Engineer: The target is the quinol monooxygenase YgiN from Flavobacteriaceae, possibly one domain of it: MEKVIIAQISVQASKTEAFLKLAKTMVAQSNAEAGCLQYRLLNEVDKETEFLFHEKYVNAEAIEIHNASEHFLDFVKNITPLLAKEPIIEVF

The starting antibody Fv, numbered sequentially along its heavy (HC) and light (LC) chains, is: VH: EVQLVESGGGLVQPGGSLRLSCAASGFTSNFYELHWVRQAPGKGLEWVAYIYVILKETDYADSVKGRFTISADTSKNTAYLQMNSLRAEDTAVYYCSRGLFVGGRRPALEYWGQGTLVTVSS VL: DIQMTQSPSSLSASVGDRVTITCRASQAIDDKLAWYQQKPGKAPKLLIYAADNLESGVPSRFSGSGSGTDFTLTISSLQPEDFATYYCQSYDSSYTFGQGTKVEIK

A model of the two together, with the target as the first chain:
Amino acid sequence: MEKVIIAQISVQASKTEAFLKLAKTMVAQSNAEAGCLQYRLLNEVDKETEFLFHEKYVNAEAIEIHNASEHFLDFVKNITPLLAKEPIIEVF
Amino acid sequence: EVQLVESGGGLVQPGGSLRLSCAASGFTSNFYELHWVRQAPGKGLEWVAYIYVILKETDYADSVKGRFTISADTSKNTAYLQMNSLRAEDTAVYYCSRGLFVGGRRPALEYWGQGTLVTVSS
Amino acid sequence: DIQMTQSPSSLSASVGDRVTITCRASQAIDDKLAWYQQKPGKAPKLLIYAADNLESGVPSRFSGSGSGTDFTLTISSLQPEDFATYYCQSYDSSYTFGQGTKVEIK
Repeated sequence: MEKVIIAQISVQASKTEAFLKLAKTMVAQSNAEAGCLQYRLLNEVDKETEFLFHEKYVNAEAIEIHNASEHFLDFVKNITPLLAKEPIIEVF
Repeated sequence: EVQLVESGGGLVQPGGSLRLSCAASGFTSNFYELHWVRQAPGKGLEWVAYIYVILKETDYADSVKGRFTISADTSKNTAYLQMNSLRAEDTAVYYCSRGLFVGGRRPALEYWGQGTLVTVSS
Repeated sequence: DIQMTQSPSSLSASVGDRVTITCRASQAIDDKLAWYQQKPGKAPKLLIYAADNLESGVPSRFSGSGSGTDFTLTISSLQPEDFATYYCQSYDSSYTFGQGTKVEIK
């Protein structure tokens, strides 16, 4: 059963350039995963610090593989000090 | 609404073991630190350990290193403190607490459970 | 580890008094200092984070100041519900609490 993840990320005002560099690599590496059907990064209009990841996976196991991947863990580690507030992550 | 509920406290003999649980609800992500803080009867607060849940990164107070292990099961929204080789000085109310990164800072402890009592006595 | 020293250990005050509690870190911790209130039989409650930021829902009579090694919690006009024990805590490289300050009614 296909799964969709929506992750809302708020970044500190002075840290968006650093975040985007990391996030672009994360997008590329996530789209290379066999179980990842789509991995997109969006920016909210007129809110330069507000981002959204729209992700689609073939099934729940593909999400587990994604969450265990080196690129996911490295991304999370490197963006944690850049966050303005707690992310909001929803799975559908 | 974030809520934290501790369980697993009780009476145990010196050298014994207990596992504490902290059931969490109301979270929007796993991007938080979960901490254990203890308070001996009539004494002040003592930090014990934390886990950064998403990365499973941990650290411990020197007083419990090698004896206590913190872990988290994200599928159950529950953190654990495995306490081995218990000593009389480990007698305390154990609180779990949650910290969020605010402005990229290490978290202050914003949410607290009500605590669970551990008594280590012959 | 960082040692946190609070002064005084206890104090007695009347409703309406201005109360000042100090906390000293054994080494510089920038602004990474929190203040907590704890009433008997209850969990601690966060009052102040990052030395001078008031947590949501905390009355404006509470304020924090300081940086580096010397920090102060001030209650501008003590209320009956403020009789409690107060703790400072570093939360940068370690999570050390001060020994606490008990505020009692005179």

Analyst: Every structure and outcome here is computed from a modeled interface, not measured.

Engineer: What happens with HC S29A, E57D, L100F and G104F together?

Analyst: Predicted affinity decreases sharply, and no reliable pose emerges. Originally, HC S29 hydrogen-bonds to target E86, and HC G104 pairs backbones with target L83. Removing the hydroxyl or crowding the glycine's position could hurt, but the four replacements can't be separated.

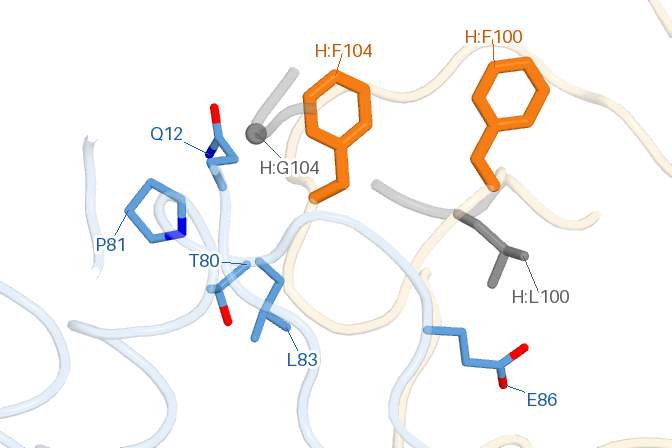
HC G104F and L100F are laid onto the earlier pose near target L83 and E86, with old side chains gray, new ones orange and target residues blue. Each close-up shows one of several predicted models, with close polar atoms joined by dashes; the text follows the consensus of the predictions, so the two can differ.

Engineer: And HC F31Q alone, in CDR-H1?

Analyst: It ranks far lower, without a dependable pose. The phenylalanine rests against target V76, L83, P87 and I89, a hydrophobic patch that polar glutamine probably covers poorly.

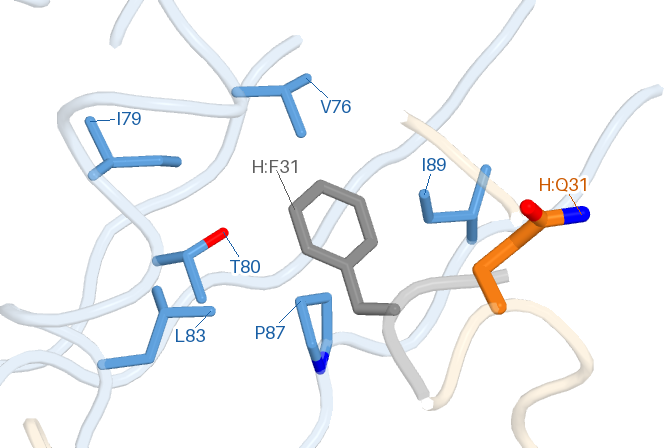
HC F31Q is overlaid on the earlier pose beside target V76, L83, P87 and I89.

Engineer: What about HC T28Y, F31Y, Y52A and L100N?

Analyst: The predicted effect is strongly negative, and placement is uncertain. HC T28 normally hydrogen-bonds to target E86, P87 and I89, and HC Y52 to target T80. Alanine can't keep that last bond, and Y31 might push a hydroxyl into the hydrophobic patch, though neither cause is isolated.

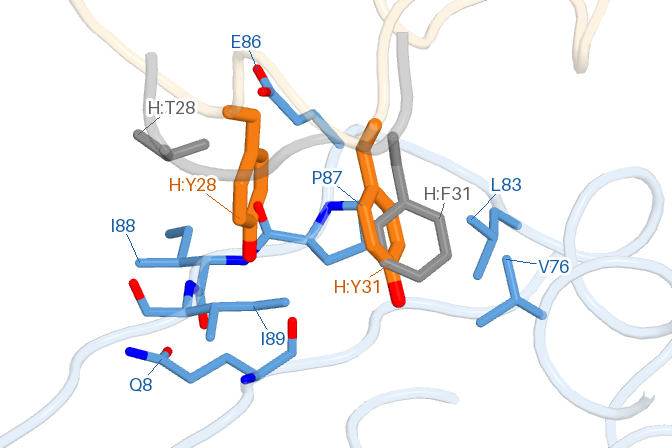
HC F31Y and T28Y appear on the earlier pose near target V76 and E86 to I89.

Engineer: Next comes HC S29A, F31N, Y52Q and L100I.

Analyst: This round ranks far below the incumbent, still the starting design, with no trustworthy pose. It removes both the serine hydroxyl near target E86 and the ring on the hydrophobic patch. Either loss might suffice.

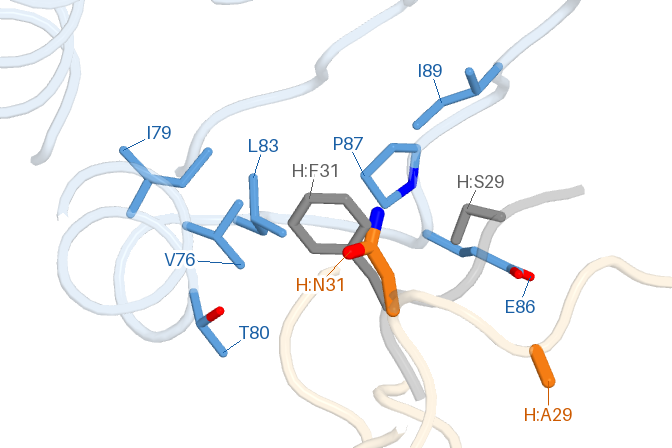
HC F31N and S29A are superimposed on the earlier pose by target V76, L83 and E86.

Engineer: How do HC T28H, I54P, G103D and G104Q fare?

Analyst: Predicted affinity decreases steeply, and the complex is unresolved. In the incumbent, HC I54 touches target F72 and V76, while the two glycines bond to the backbone of target A84 and L83. Changing these residues could reshape the loops, but no single one can be blamed.

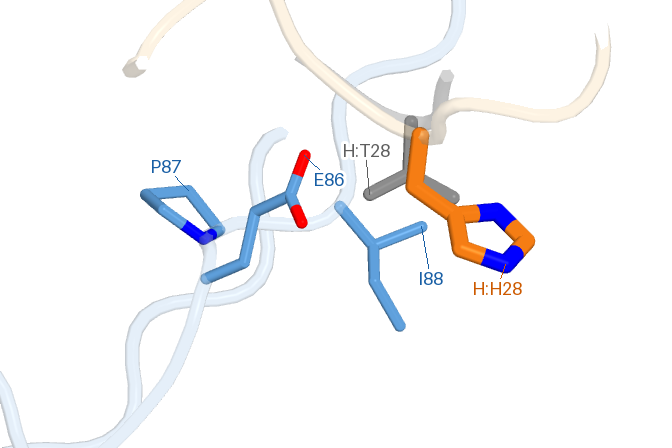
HC T28H is shown with target E86, P87 and I88.

Engineer: What does HC S29Y do by itself?

Analyst: It ranks much lower, again lacking a credible pose. The serine fits against target P87 and I89 while bonding to E86. Tyrosine also has a hydroxyl, but its ring is probably too bulky here.

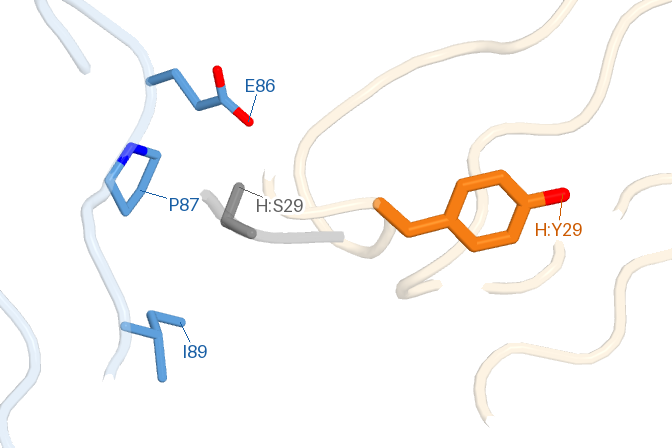
HC S29Y is placed on the earlier pose beside target E86, P87 and I89.

Engineer: Suppose we combine HC T28S, F31W, G103P and R105D.

Analyst: Predicted affinity increases, making this the incumbent. HC W31 retains target V76, L83 and P87 and reaches I79 in place of I89, so its larger ring may suit the patch. HC S28 loses the bond to target E86 but keeps the contacts with P87, I88 and I89. HC P103 lies against target Q12 and A84, while the backbone bonds from HC 103 and 104 disappear. HC 105 has no stable contact either way. The credit belongs to the group.

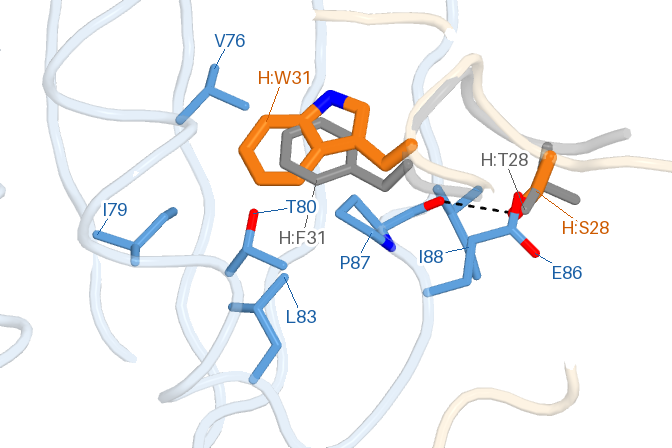
HC F31W and T28S are drawn with target V76, I79, L83 and E86 to I88.

Engineer: On that background, what about HC L100R, F101W, R106A and P107G, all in CDR-H3?

Analyst: The predicted effect is positive, and all four carry forward. HC F101 by now lies along target L83, A84 and K85, and tryptophan extends that to E86. The other three make no lasting contact before or after. Elsewhere, HC W31 gains target I89, and HC P103 trades target Q12 for P81. Broader coverage is plausible, but a change in loop shape could also contribute.

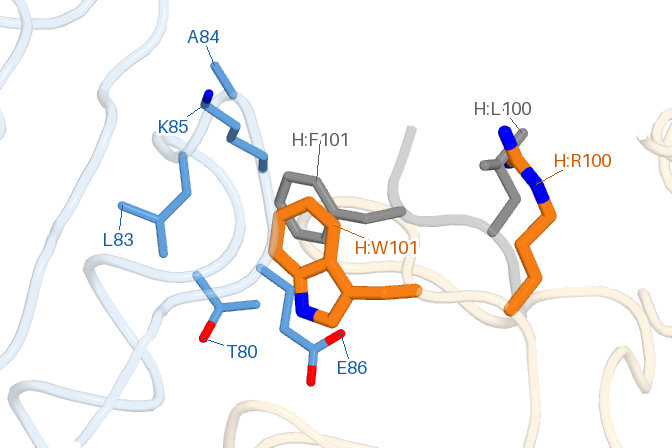
HC F101W and L100R are shown near target T80 and L83 to E86.

Engineer: Does LC K32E, in CDR-L1, change anything?

Analyst: The ranking is essentially unchanged, so the incumbent stays. Neither residue holds a contact with the target. A salt bridge between HC E57 and target K77 drops out, which suggests it contributes little.

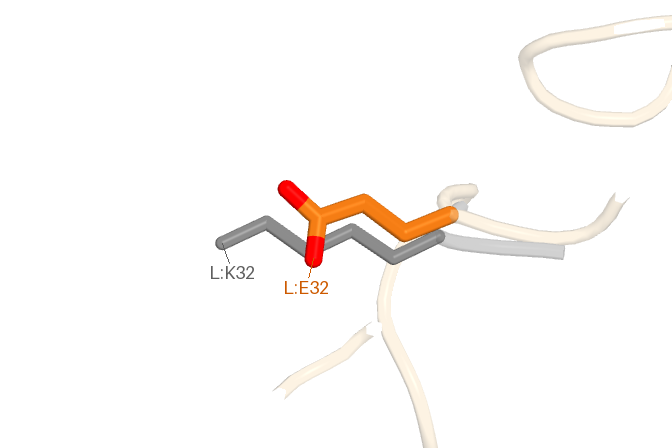
LC K32E is shown with no target residue close enough to draw.

Engineer: And HC S29F?

Analyst: Predicted affinity decreases greatly. Phenylalanine gives up serine's bond to target E86 and its contact with I89. HC S28 also loses target I88 and I89, and HC W31 loses I79. New contacts from HC Y32 to target E86 don't compensate. As with tyrosine, the ring seems too large for this loop to sit properly.

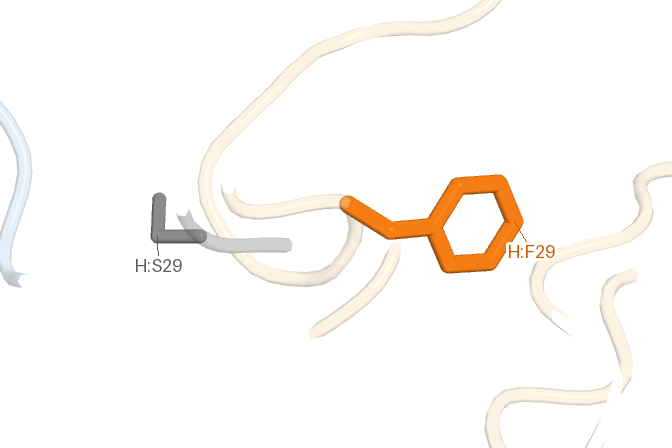
HC S29F is shown with the old binder laid onto the new pose and no target residue within drawing range.

Engineer: What follows from HC K56G, in CDR-H2?

Analyst: The predicted effect is neutral, and it isn't kept. Neither lysine nor glycine steadily engages the target, so the side chain appears dispensable.

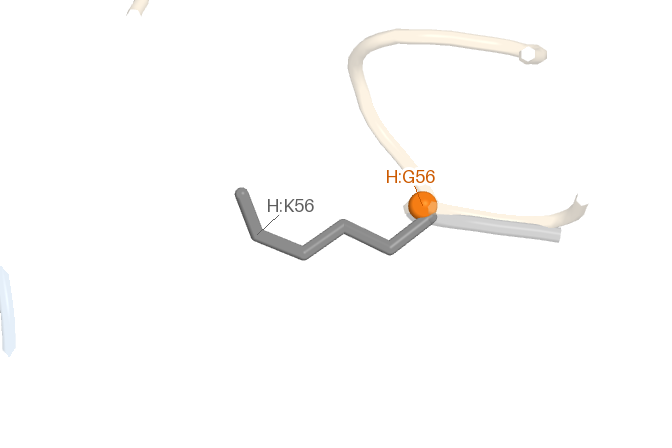
HC K56G is shown without any nearby target residue.

Engineer: Take HC W31F and A108P with LC N53T and E55Q.

Analyst: That ranks far below the incumbent. HC F31 keeps target V76, P87 and I89 but loses I79 and L83, and HC P103 leaves target P81. The other three positions have no stable contact before or after. This fits a preference for tryptophan, although indirect effects remain possible.

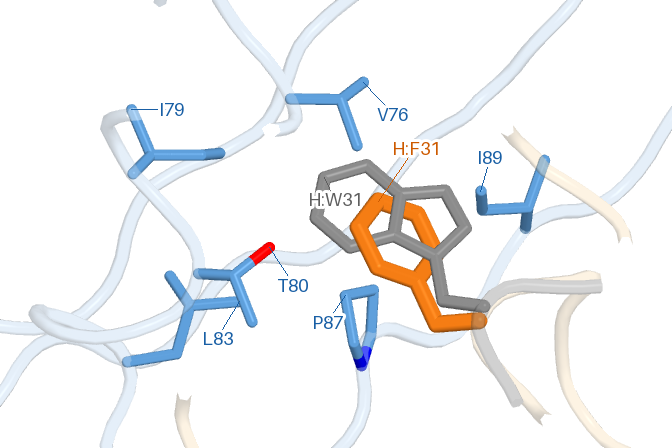
HC W31F is drawn among target V76, I79, L83, P87 and I89.

Engineer: How about HC S29G, Y52S, L55Q and R98Y?

Analyst: The predicted effect is heavily negative, with no convincing pose. HC S29's hydroxyl and HC R98's charge both serve target E86, and both are removed. HC L55, which leans on target L73, V76 and K77, turns polar. HC Y52 only grazes the target by now. Their separate costs are unknown.

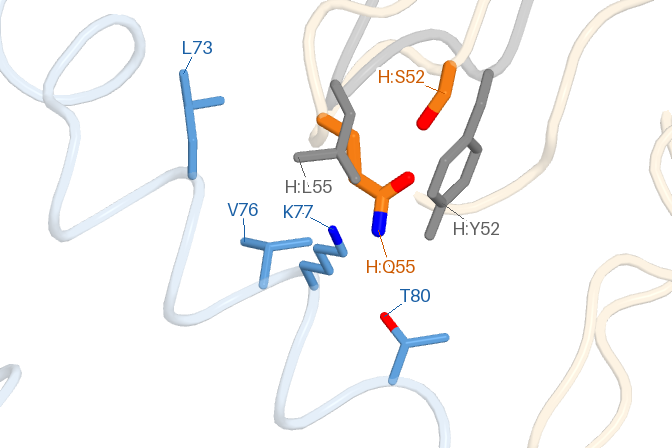
HC L55Q and Y52S are shown with target L73, V76, K77 and T80.

Engineer: What does HC I54L give?

Analyst: Predicted affinity decreases. Both isomers touch target F72 and V76, so the contacts don't explain it. Isoleucine's branching may fit the helix or brace the loop better.

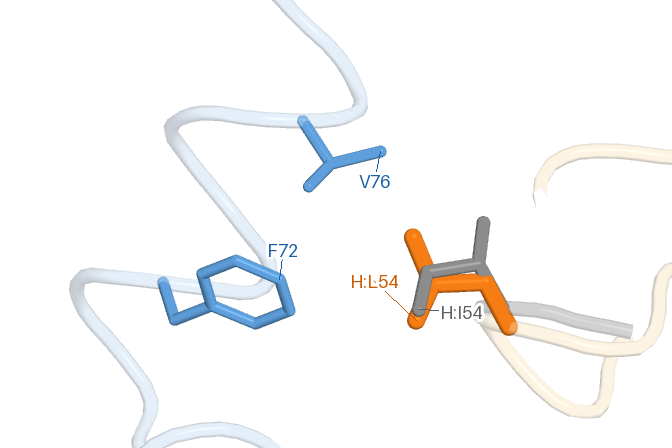
HC I54L sits beside target F72 and V76.

Engineer: And HC G99D, in CDR-H3?

Analyst: It ranks higher and becomes the incumbent. Neither residue has a steady target contact, though HC S29 now also presses against target E86. The benefit may be indirect, perhaps from restraining a flexible loop.

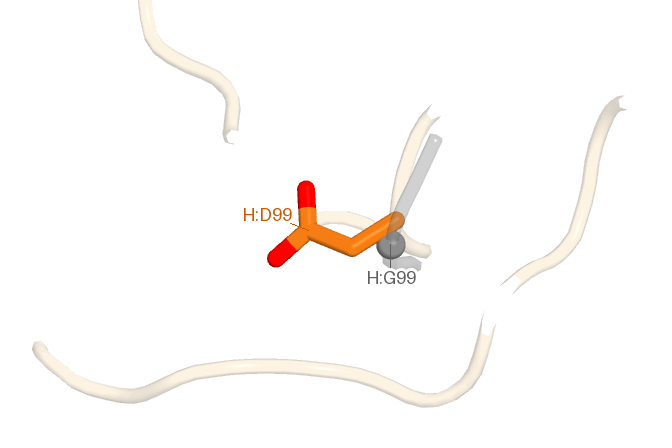
HC G99D is shown with no target residue near enough to include.

Engineer: Which design comes out best overall?

Analyst: That one, which ranks far above the start and has a confidently modeled interface. It carries HC T28S, F31W, G99D, L100R, F101W, G103P, R105D, R106A and P107G: VH: EVQLVESGGGLVQPGGSLRLSCAASGFSSNWYELHWVRQAPGKGLEWVAYIYVILKETDYADSVKGRFTISADTSKNTAYLQMNSLRAEDTAVYYCSRDRWVPGDAGALEYWGQGTLVTVSS VL: DIQMTQSPSSLSASVGDRVTITCRASQAIDDKLAWYQQKPGKAPKLLIYAADNLESGVPSRFSGSGSGTDFTLTISSLQPEDFATYYCQSYDSSYTFGQGTKVEIK

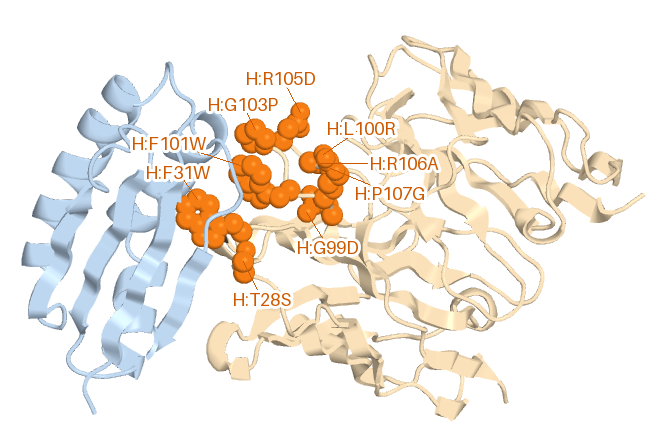
The final complex shows the target in pale blue, the binder in pale orange and side chains that differ from the start as orange spheres.

Engineer: So what does this target want from a binder?

Analyst: The predictions favor a heavy-chain interface with a large aromatic residue, preferably tryptophan, at HC 31, covering target V76, I79, L83, P87 and I89. Beside it, small serines at HC 28 and 29 hydrogen-bond along target E86 to I89, and HC R98 supplies a positive charge for E86. HC I54 and L55 provide aliphatic packing on the target helix around F72 to K77, with isoleucine preferred at 54. The best model also has HC W101 along target L83 to E86, HC P103 against target P81, and the noncontacting HC D99. Of these three, only D99 is supported by a single replacement.

The predictions argue against aromatic rings at HC 29 and smaller polar residues at HC 31, while replacements at HC 56 and LC 32 show little to gain.